# A nanobody against the resolvase RusA, change by change

An exposed β-sheet flanked by loops is an awkward surface to bind. Its nonpolar patches lie among charged side chains and backbone groups that are comfortable in water, so a binder must cover the former without leaving the latter short of partners. Here that surface belongs to the crossover junction endodeoxyribonuclease RusA, and the binder is a 113-residue nanobody. Every structure and binding verdict below comes from computation, not experiment.

Target sequence: MRPTVRLQLPYPPSVNSYWRANGHRRFISKEGVAFTKEVDLIVKQSGAKSFGENRVAISVMIHPRSKRKFDLDNTLKAILDALMKAGMYNDDSQIDYIEIARGEAVPKGAAVIHLYDFIGEEHGSTK

Starting nanobody: QVQLVESGGGLVQPGRSLRLSCAASGYTLSDYLVAWYRQAPGKQRELVASIFILGGTNYADSVKGRFTISRDNGKNTVYLQMNSLKPEDTAVYYCNVDNGQYWGQGTQVTVSS

This is the structural model for those sequences.
Amino acid sequence: MRPTVRLQLPYPPSVNSYWRANGHRRFISKEGVAFTKEVDLIVKQSGAKSFGENRVAISVMIHPRSKRKFDLDNTLKAILDALMKAGMYNDDSQIDYIEIARGEAVPKGAAVIHLYDFIGEEHGSTK
Amino acid sequence: QVQLVESGGGLVQPGRSLRLSCAASGYTLSDYLVAWYRQAPGKQRELVASIFILGGTNYADSVKGRFTISRDNGKNTVYLQMNSLKPEDTAVYYCNVDNGQYWGQGTQVTVSS
Repeated sequence: MRPTVRLQLPYPPSVNSYWRANGHRRFISKEGVAFTKEVDLIVKQSGAKSFGENRVAISVMIHPRSKRKFDLDNTLKAILDALMKAGMYNDDSQIDYIEIARGEAVPKGAAVIHLYDFIGEEHGSTK
Repeated sequence: QVQLVESGGGLVQPGRSLRLSCAASGYTLSDYLVAWYRQAPGKQRELVASIFILGGTNYADSVKGRFTISRDNGKNTVYLQMNSLKPEDTAVYYCNVDNGQYWGQGTQVTVSS
């Protein structure tokens, strides 16, 4: 079992700002690339070890830049993709549990995430 | 130094209720998944209930609908409300933090006529 990893990330781009379409192709926008690079640096500086192929749980607290309304799930895709690209886990299919909530607004916004092993029937009955 | 202290166990009749508490010192429970396990004599320790960092919960099939895990971050405490207790719930109940890294000493629950 890995210890719980806590990371404070910059405010993620929305799903509309993370991906771009050009004809029939989709690729990561400049905003998405910048966010991914910043997440990679944060992960490396944290010294956090990869969860490898373990089943993973993630808890996400989104702190918006203002009190204006926004869709919580529009931020999730960028976070999950960036954490995978930073090497925290190998594949999104490892994520067995996701929780996400809105926190208080802060200057420039933030996303506070916790990554940890998913505790379920398999982990509780290991022999 | 990190310490977990379970309390609230006792001897009760079938059909009655107990509330277990797990209080922590030396670290903040709100940053961790917290779980209750139980172990009956001669049996392996089994997962009973868990609570995730933002409040999601998971229960063993044998206790669904009867037990409720909750947390009070202001008191740095996690609870297990155990309703409709049965003799098969008799066990030592343990609080666990950070996926098995920290364990309490346990509290005995005995359900008997």

Numbering runs sequentially along each chain and follows no antibody scheme. At the start, all three of the nanobody's binding loops take part. In CDR1, Tyr32 rests on target Thr4, and Leu33 on target Tyr116 and Ile119. In CDR2, Phe52, Ile53 and Leu54 lie across the sheet, the last two making backbone hydrogen bonds to target Glu99. In CDR3, Asp98 hydrogen-bonds to target Thr4, and Asn99 to the backbone of target Asp117.

Each candidate is built on the baseline, meaning the best design so far, and compared with it.

## Leu33Val and Leu54Lys

Versus the baseline, the Leu33Val and Leu54Lys candidate is predicted to be the weaker binder. Leu33 in CDR1 covers target Tyr116 and Ile119, while Leu54 in CDR2 lies against target Ser59, Glu99 and Ile100. The candidate cannot be placed reliably, so its contacts are unknown. Valine may fall short, or lysine may be costly to bury even beside a glutamate. Neither change is kept.

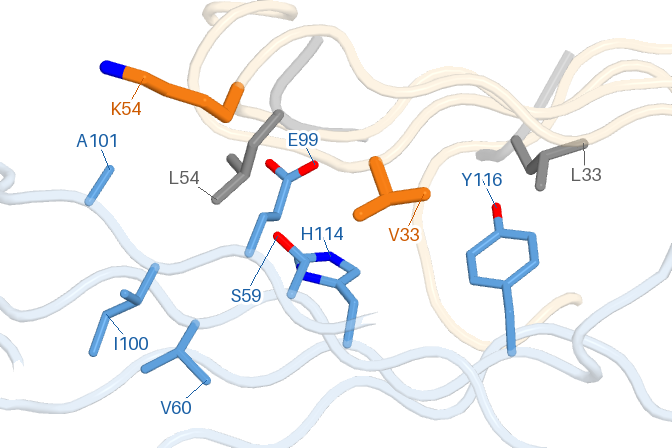
Leu54Lys and Leu33Val, with old side chains in gray, new ones in orange, and target residues including Ser59, Glu99 and Tyr116 in blue. Throughout, dashed lines are the polar contacts of just the one model drawn; some don't hold up in repeat predictions, and the text doesn't count them.

## Tyr32Asn and Leu33Val

With Tyr32Asn and Leu33Val, computed affinity comes out behind the baseline. Both shrink CDR1 side chains that touch the target, Tyr32 at target Thr4 and Leu33 at target Tyr116 and Ile119. Lost packing is a reasonable guess, but there is no dependable model of the complex to check it against. The starting design stays.

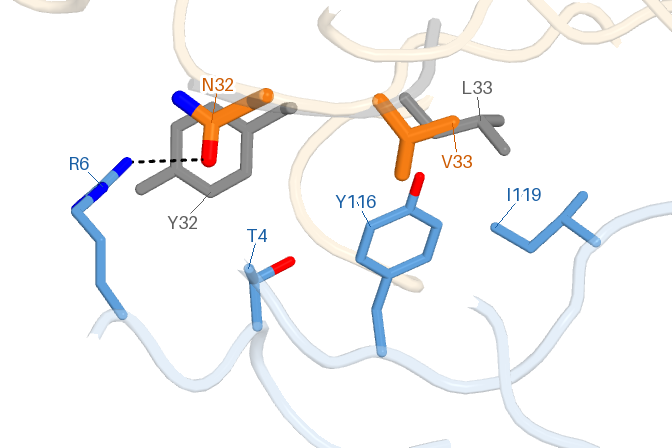
Leu33Val and Tyr32Asn beside target Thr4, Arg6, Tyr116 and Ile119.

## Asp31Tyr and Leu33Phe

Predicted affinity is roughly maintained with Asp31Tyr and Leu33Phe. Phe33 meets target Tyr116 and Ile119 just as leucine does. Nearby in CDR1, Asp31 only grazes target Thr4 and His114, and Tyr31 only grazes the histidine. Position 33 seems to have room for a larger side chain, but the pair offers no clear gain and is not adopted.

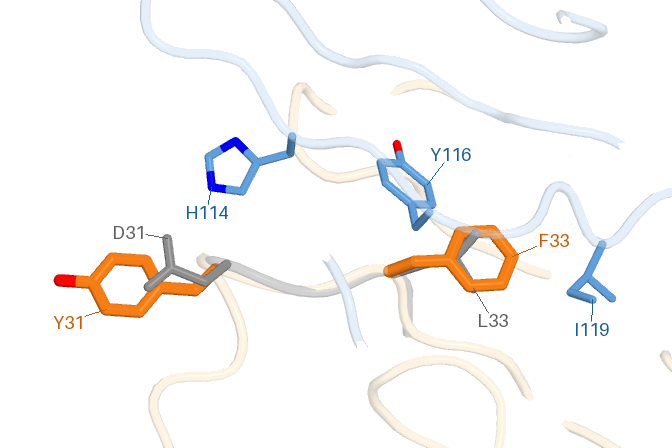
Leu33Phe and Asp31Tyr with target His114, Tyr116 and Ile119.

## Ser50Ile and Ile53Arg

Modelled binding with Ser50Ile and Ile53Arg, both in CDR2, trails that of the baseline. Ser50 hardly reaches target Ile119, whereas Ile53 nestles among target Ser59, His114 and Tyr116. A long, charged arginine may suit that niche poorly, though the candidate has no trustworthy placement and either change could be responsible. Both are dropped.

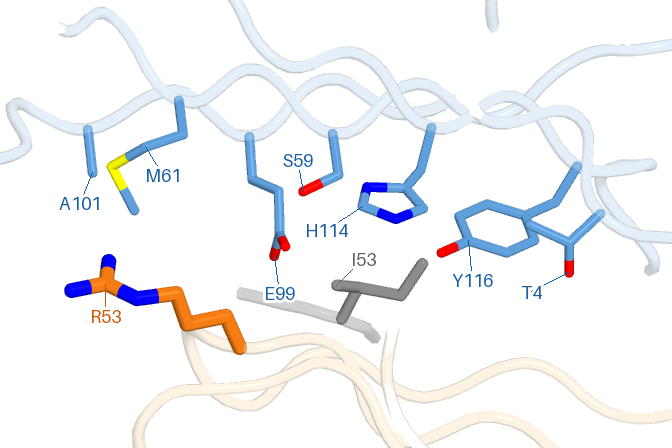
Ile53Arg among target Ser59, Glu99, His114 and Tyr116.

## Leu54Tyr and Asn58Arg

The expected effect of Leu54Tyr and Asn58Arg on affinity is strongly beneficial. Tyr54 keeps leucine's contacts with target Ser59 and Glu99, including the backbone hydrogen bond, and exchanges target Ile100 for Val60 and Met61. Further along CDR2, Asn58 merely brushes target Ile119 and Gly120, while Arg58 settles against target Phe118.

A flat ring may cover the strand more fully, and arginine's length may close a gap, but their shares of the gain cannot be separated. Both enter the new baseline.

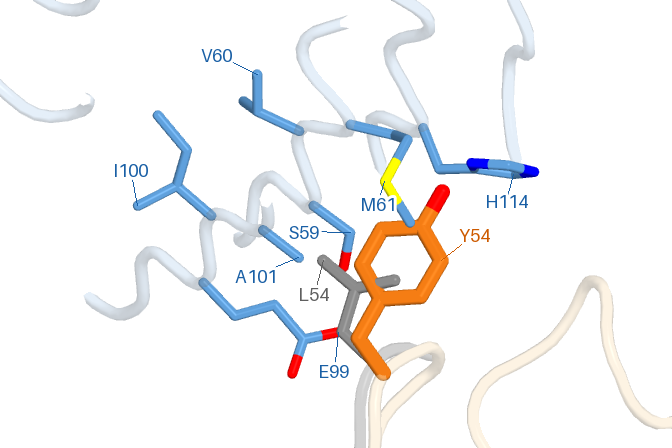
Leu54Tyr against target Ser59, Val60, Met61 and Glu99.

## Leu33Thr and Gly55Arg

Leu33Thr with Gly55Arg is predicted to be detrimental to binding. Leu33 sits against target Tyr116, which the shorter, more polar threonine scarcely reaches. In CDR2, Arg55 stays as marginal to target Glu99 as glycine is, a reminder that neighbouring opposite charges need not form a salt bridge. The lost packing is the likelier cause, and the baseline stands.

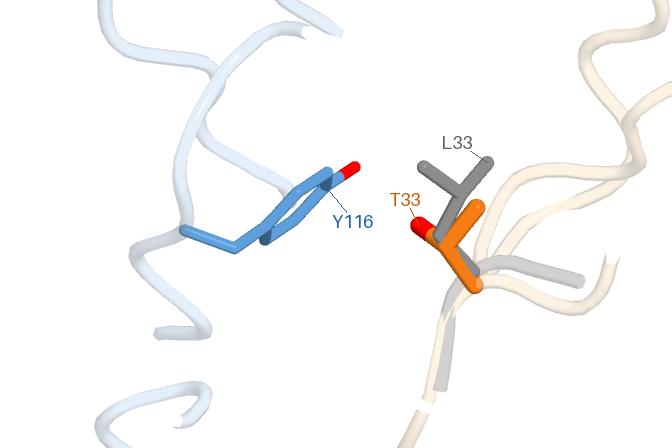
Leu33Thr beside target Tyr116.

## Ile53Leu and Arg58Trp

Against the baseline, the Ile53Leu and Arg58Trp candidate is expected to bind more weakly. Leu53 retains isoleucine's target partners, Ser59, His114 and Tyr116, and the backbone hydrogen bond to target Glu99. Trp58 lies on target Gly120 and Glu121 instead of Phe118, and binder Leu33 regains target Ile119. These contacts do not clearly explain the decline. Neither change is carried forward.

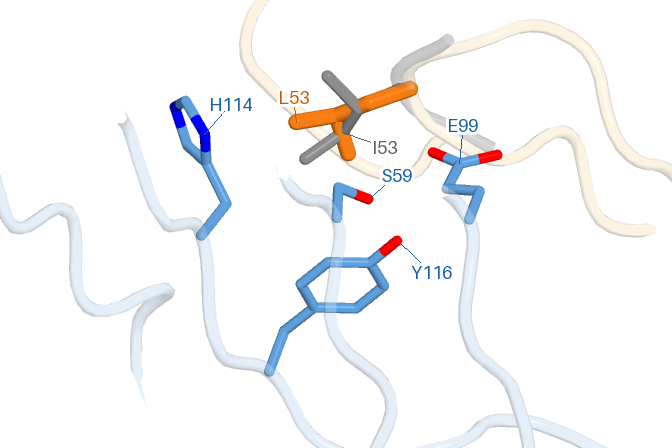
Ile53Leu with target Ser59, Glu99, His114 and Tyr116.

## Tyr32Phe and Gly100Thr

With Tyr32Phe and Gly100Thr, modelled affinity comes out far behind the baseline. Phe32, lacking the hydroxyl, nearly loses touch with target Thr4. In CDR3, Gly100 has no lasting target contact, and Thr100 only skims target Met1. Its neighbours suffer too: binder Asn99 loses its hydrogen bond to target Asp117, and binder Gln101 leaves target Pro3. Glycine may permit a loop shape that threonine resists, although neither change is isolated. Both are discarded.

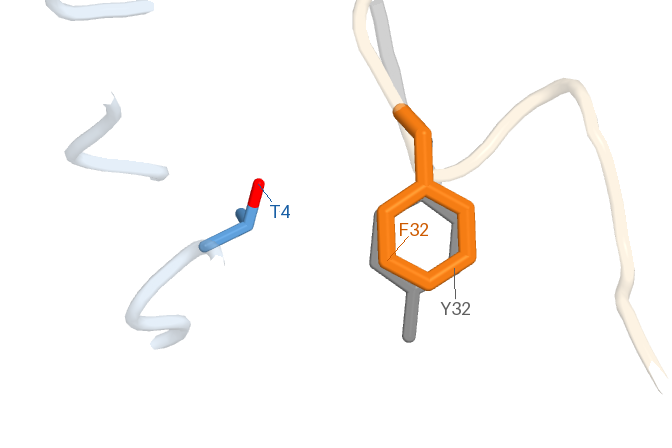
Tyr32Phe next to target Thr4.

## Asp31Ile and Tyr32Phe

Predicted affinity decreases sharply with Asp31Ile and Tyr32Phe. In the baseline, Asp31 lies at the fringe of target Thr4 and His114, and Tyr32 rests on that threonine. No convincing complex emerges for the candidate. Two large losses now share Tyr32Phe, which suggests, without proving, that the hydroxyl matters. The baseline is unchanged.

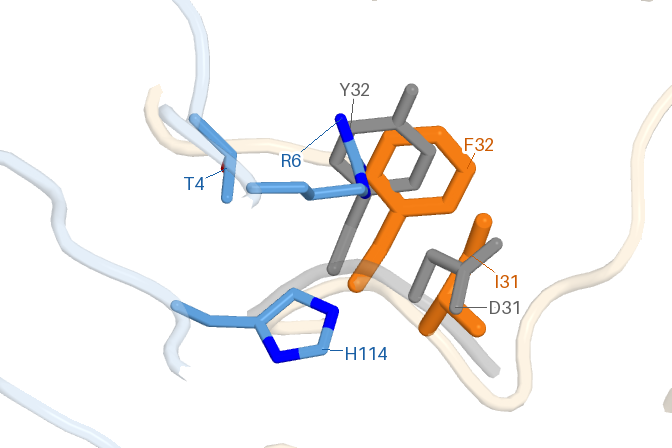
Asp31Ile and Tyr32Phe near target Thr4, Arg6 and His114.

## Gly56Met and Gly100Trp

Computed binding with Gly56Met and Gly100Trp trails the baseline by a wide margin. Gly56 in CDR2 lightly touches target Tyr97 and Glu99, and Gly100 in CDR3 has no regular partner. The candidate's position on the target is uncertain. Glycine fits tight spaces and unusual backbone angles, so bulky replacements may crowd or reshape these loops. Both glycines stay.

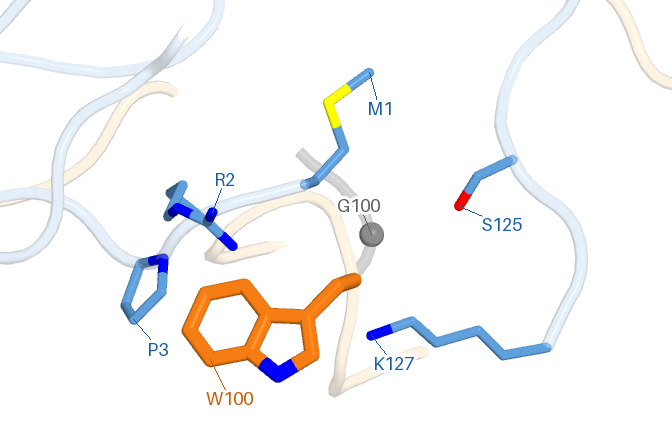
Gly100Trp, overlaid on the earlier design's pose, near target Met1, Arg2, Pro3, Ser125 and Lys127.

## Ile53His

The predicted effect of Ile53His on affinity is strongly detrimental. Isoleucine fills the space between target Ser59, His114 and Tyr116 while its backbone bonds to target Glu99. With histidine, no reliable arrangement is found. This single change pins the loss on position 53, and together with the arginine and leucine candidates it suggests a preference for isoleucine's compact, β-branched, nonpolar shape. Ile53 is retained.

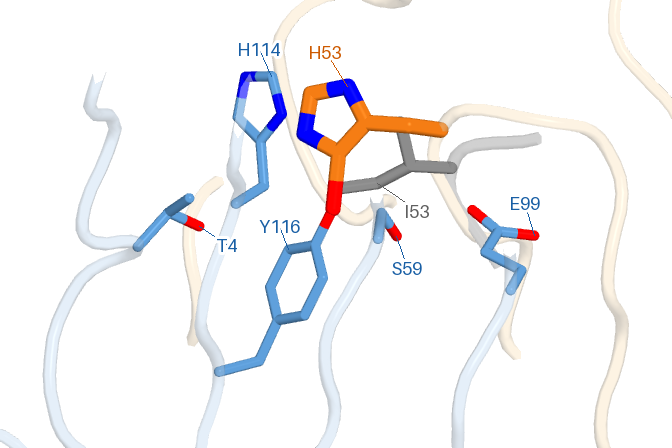
Ile53His among target Ser59, Glu99, His114 and Tyr116.

## Thr28Asp and Leu33Lys

Thr28Asp with Leu33Lys is expected to be beneficial for binding. Position 28 in CDR1 makes no persistent target contact before or after. Lys33 preserves leucine's packing against target Tyr116, adds a hydrogen bond to the backbone of target Asp117, and lies against target Glu122 in a salt bridge. Lysine plausibly does two jobs, with its hydrocarbon stem on the ring and its charged tip among oxygens.

The nanobody also shifts. Its Asp31 forms a salt bridge with target Arg6, framework Leu47 meets target Glu121, and Ser50 hydrogen-bonds to target Glu122, while Asn99 leaves target Ile119. The contacts point to Lys33, but a contribution from Asp28 cannot be excluded. Both join the baseline.

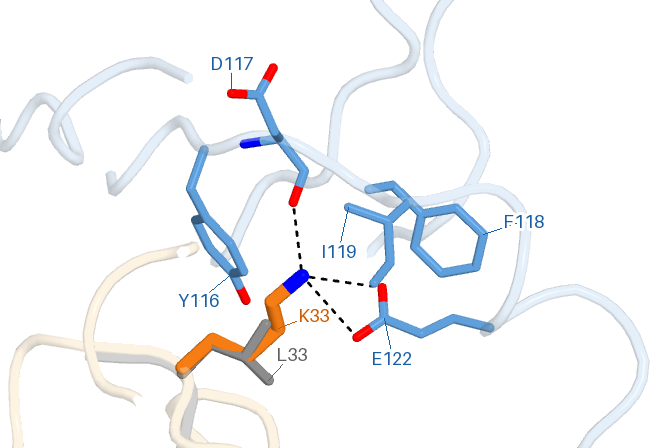
Leu33Lys with target Tyr116, Asp117, Ile119 and Glu122.

## Gln101Tyr

Versus the baseline, Gln101Tyr is predicted to give a much weaker binder. Either side chain at this CDR3 position contacts target Pro3, but with tyrosine the nanobody moves, and its Lys33 loses the hydrogen bond to target Asp117 and its hold on target Glu122. Accommodating the ring apparently carries a cost elsewhere in the interface. Gln101 stays.

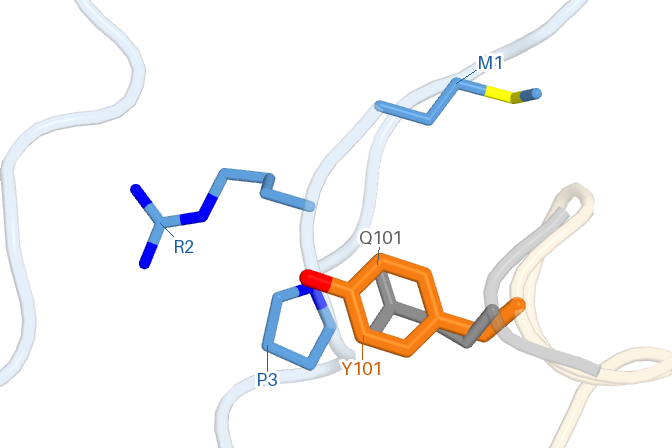
Gln101Tyr beside target Met1, Arg2 and Pro3.

## Asp31Pro

The computed affinity of Asp31Pro comes out behind the baseline. Asp31 now has a salt bridge to target Arg6 and a hydrogen bond to target His114. Proline can make neither and only brushes the histidine. The nanobody shifts, bringing its Tyr37 onto target Gly124 and its Asn99 onto target Ile119, but parting Lys33 from target Asp117 and Glu122. A position that earlier tolerated tyrosine seems to matter more once it has polar partners, although proline's rigid backbone may also contribute. Asp31 is kept.

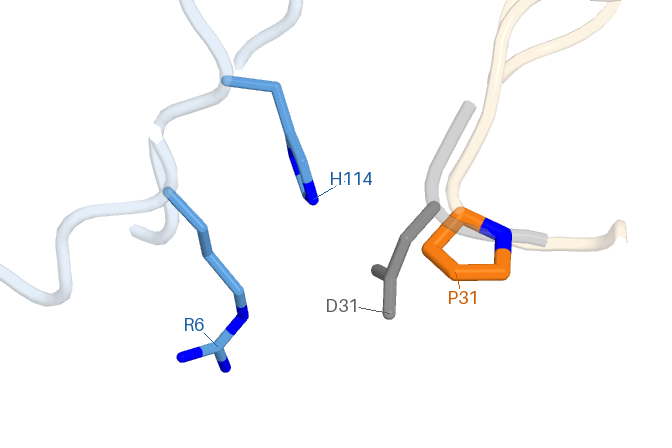
Asp31Pro with target Arg6 and His114.

## Lys33Ser and Asn99His

Modelled affinity falls steeply with Lys33Ser and Asn99His. Both original residues hydrogen-bond to the backbone of target Asp117, and Lys33 also engages target Tyr116 and Glu122. Serine is probably too short for that role, and histidine may not reproduce asparagine's bonding geometry, but the candidate yields no credible placement to confirm either idea. The baseline holds.

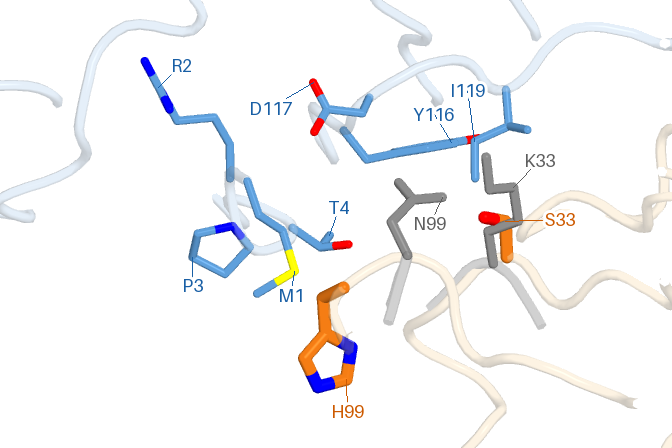
Asn99His and Lys33Ser near target Met1, Tyr116, Asp117 and Ile119.

## Asp98Asn

Predicted binding with Asp98Asn lags far behind the baseline. Like aspartate, Asn98 in CDR3 touches target Pro3 and hydrogen-bonds to both the backbone and side chain of target Thr4, though it no longer packs against that threonine. Elsewhere, binder Asp31 loses its salt bridge to target Arg6, Arg58 leaves target Thr126, and Gln101 leaves target Pro3. Aspartate and asparagine are nearly the same size, so the charge probably matters, perhaps because a carboxylate accepts stronger hydrogen bonds. Asp98 remains.

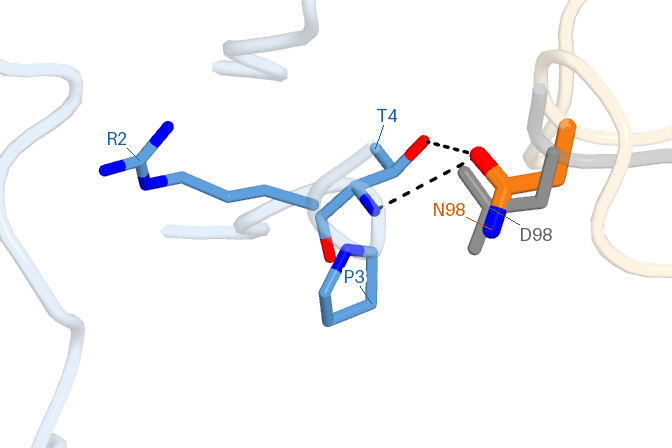
Asp98Asn against target Arg2, Pro3 and Thr4.

## Asp98Gly and Asn99Leu

The expected effect of Asp98Gly and Asn99Leu on affinity is severely detrimental. They remove the polar side chains with which CDR3 holds target Thr4 and the backbone of target Asp117. Losing those hydrogen bonds is a plausible cause, though the resulting complex is too uncertain to inspect. Neither change is kept.

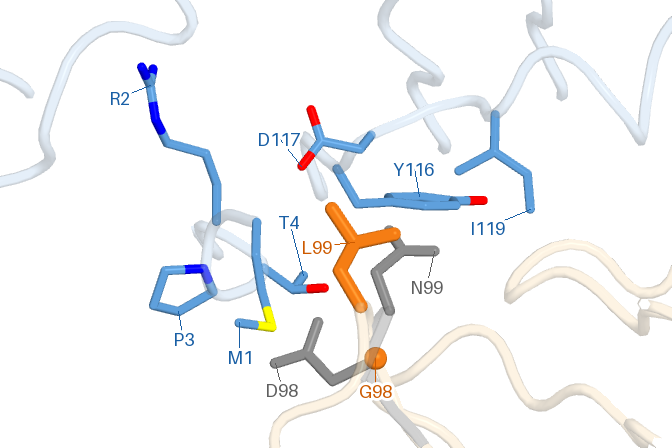
Asn99Leu and Asp98Gly, overlaid on the earlier design's pose, near target Pro3, Thr4 and Asp117.

## Arg58Phe

Relative to the baseline, Arg58Phe is predicted to benefit binding. In this baseline, Arg58 in CDR2 lies against target Tyr97, Glu122 and Thr126 and hydrogen-bonds to that glutamate's backbone. Phe58 instead rests on target Glu121 and Glu122. Binder Lys33 loses its hydrogen bond to target Asp117, Ser50 its packing against target Glu122, and Tyr59 its backbone hydrogen bond with target Ser125.

The contacts alone do not explain the gain. Phenylalanine may cover the glutamates' carbon stems at a lower cost in dehydration and flexibility than arginine. The earlier tryptophan candidate differs in both background and accompanying change, so it settles little about aromatic rings in general. Phe58 is adopted.

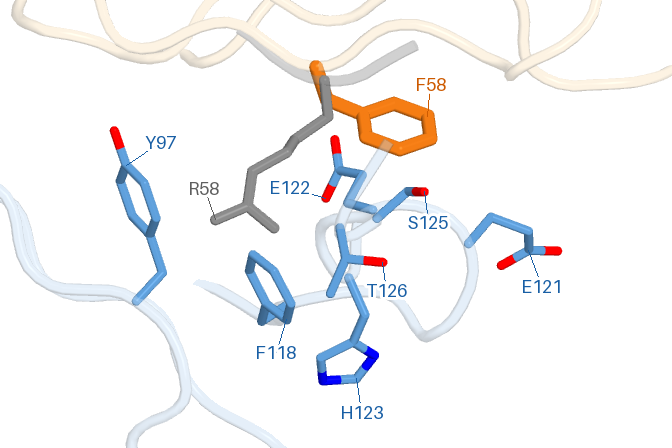
Arg58Phe with target Tyr97, Glu121, Glu122 and Thr126.

## The resulting design

The overall best design carries Thr28Asp, Leu33Lys, Leu54Tyr and Asn58Phe, the last reached by way of arginine. It is predicted to bind far better than the starting nanobody, and its interface is modelled with confidence.

Final nanobody: QVQLVESGGGLVQPGRSLRLSCAASGYDLSDYKVAWYRQAPGKQRELVASIFIYGGTFYADSVKGRFTISRDNGKNTVYLQMNSLKPEDTAVYYCNVDNGQYWGQGTQVTVSS

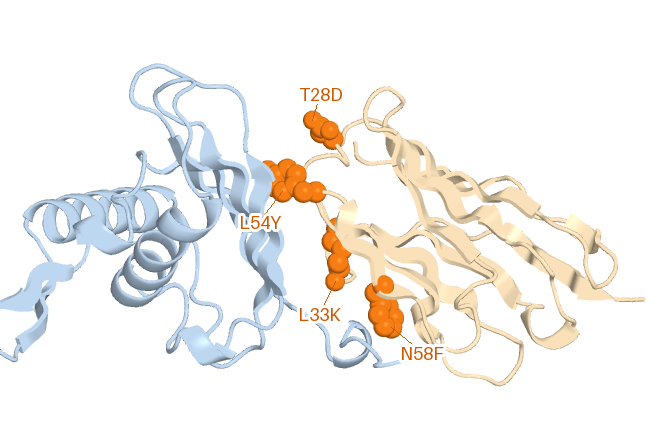
The whole final complex, with the target in pale blue, the binder in pale orange, and side chains that differ from the start as orange spheres.

## What this target wants from a binder

On the sheet, the predictions favor a CDR2 of well-fitted nonpolar and aromatic side chains. Phe52, never varied, covers target Tyr97, Tyr116, Phe118 and Glu122. Isoleucine suits position 53, and tyrosine at 54 spans target Ser59 to Met61, while the backbone at binder positions 53, 54 and 56 hydrogen-bonds to target Glu99.

Around target Glu121 and Glu122, they favor phenylalanine at binder position 58 and, at 33, a lysine long enough to cross target Tyr116 and pair with the acid beyond. Binder Leu47 and Ser50 support this patch.

Toward the target's N-terminus, they favor specific polar partners: aspartate at binder position 98 for target Thr4, and aspartate at 31 for target Arg6. Binder Tyr32, Asn99 and Gln101 are best retained.

The predictions argue against short side chains at binder position 33, replacing Ile53, neutralizing Asp98, proline at 31 and tyrosine at 101. Adding bulk at the loop glycines also looks risky, although that evidence, like the evidence at 33, comes only from paired changes. Even a change that keeps its own contacts deserves a check across the whole interface, because its predicted cost may appear in another loop.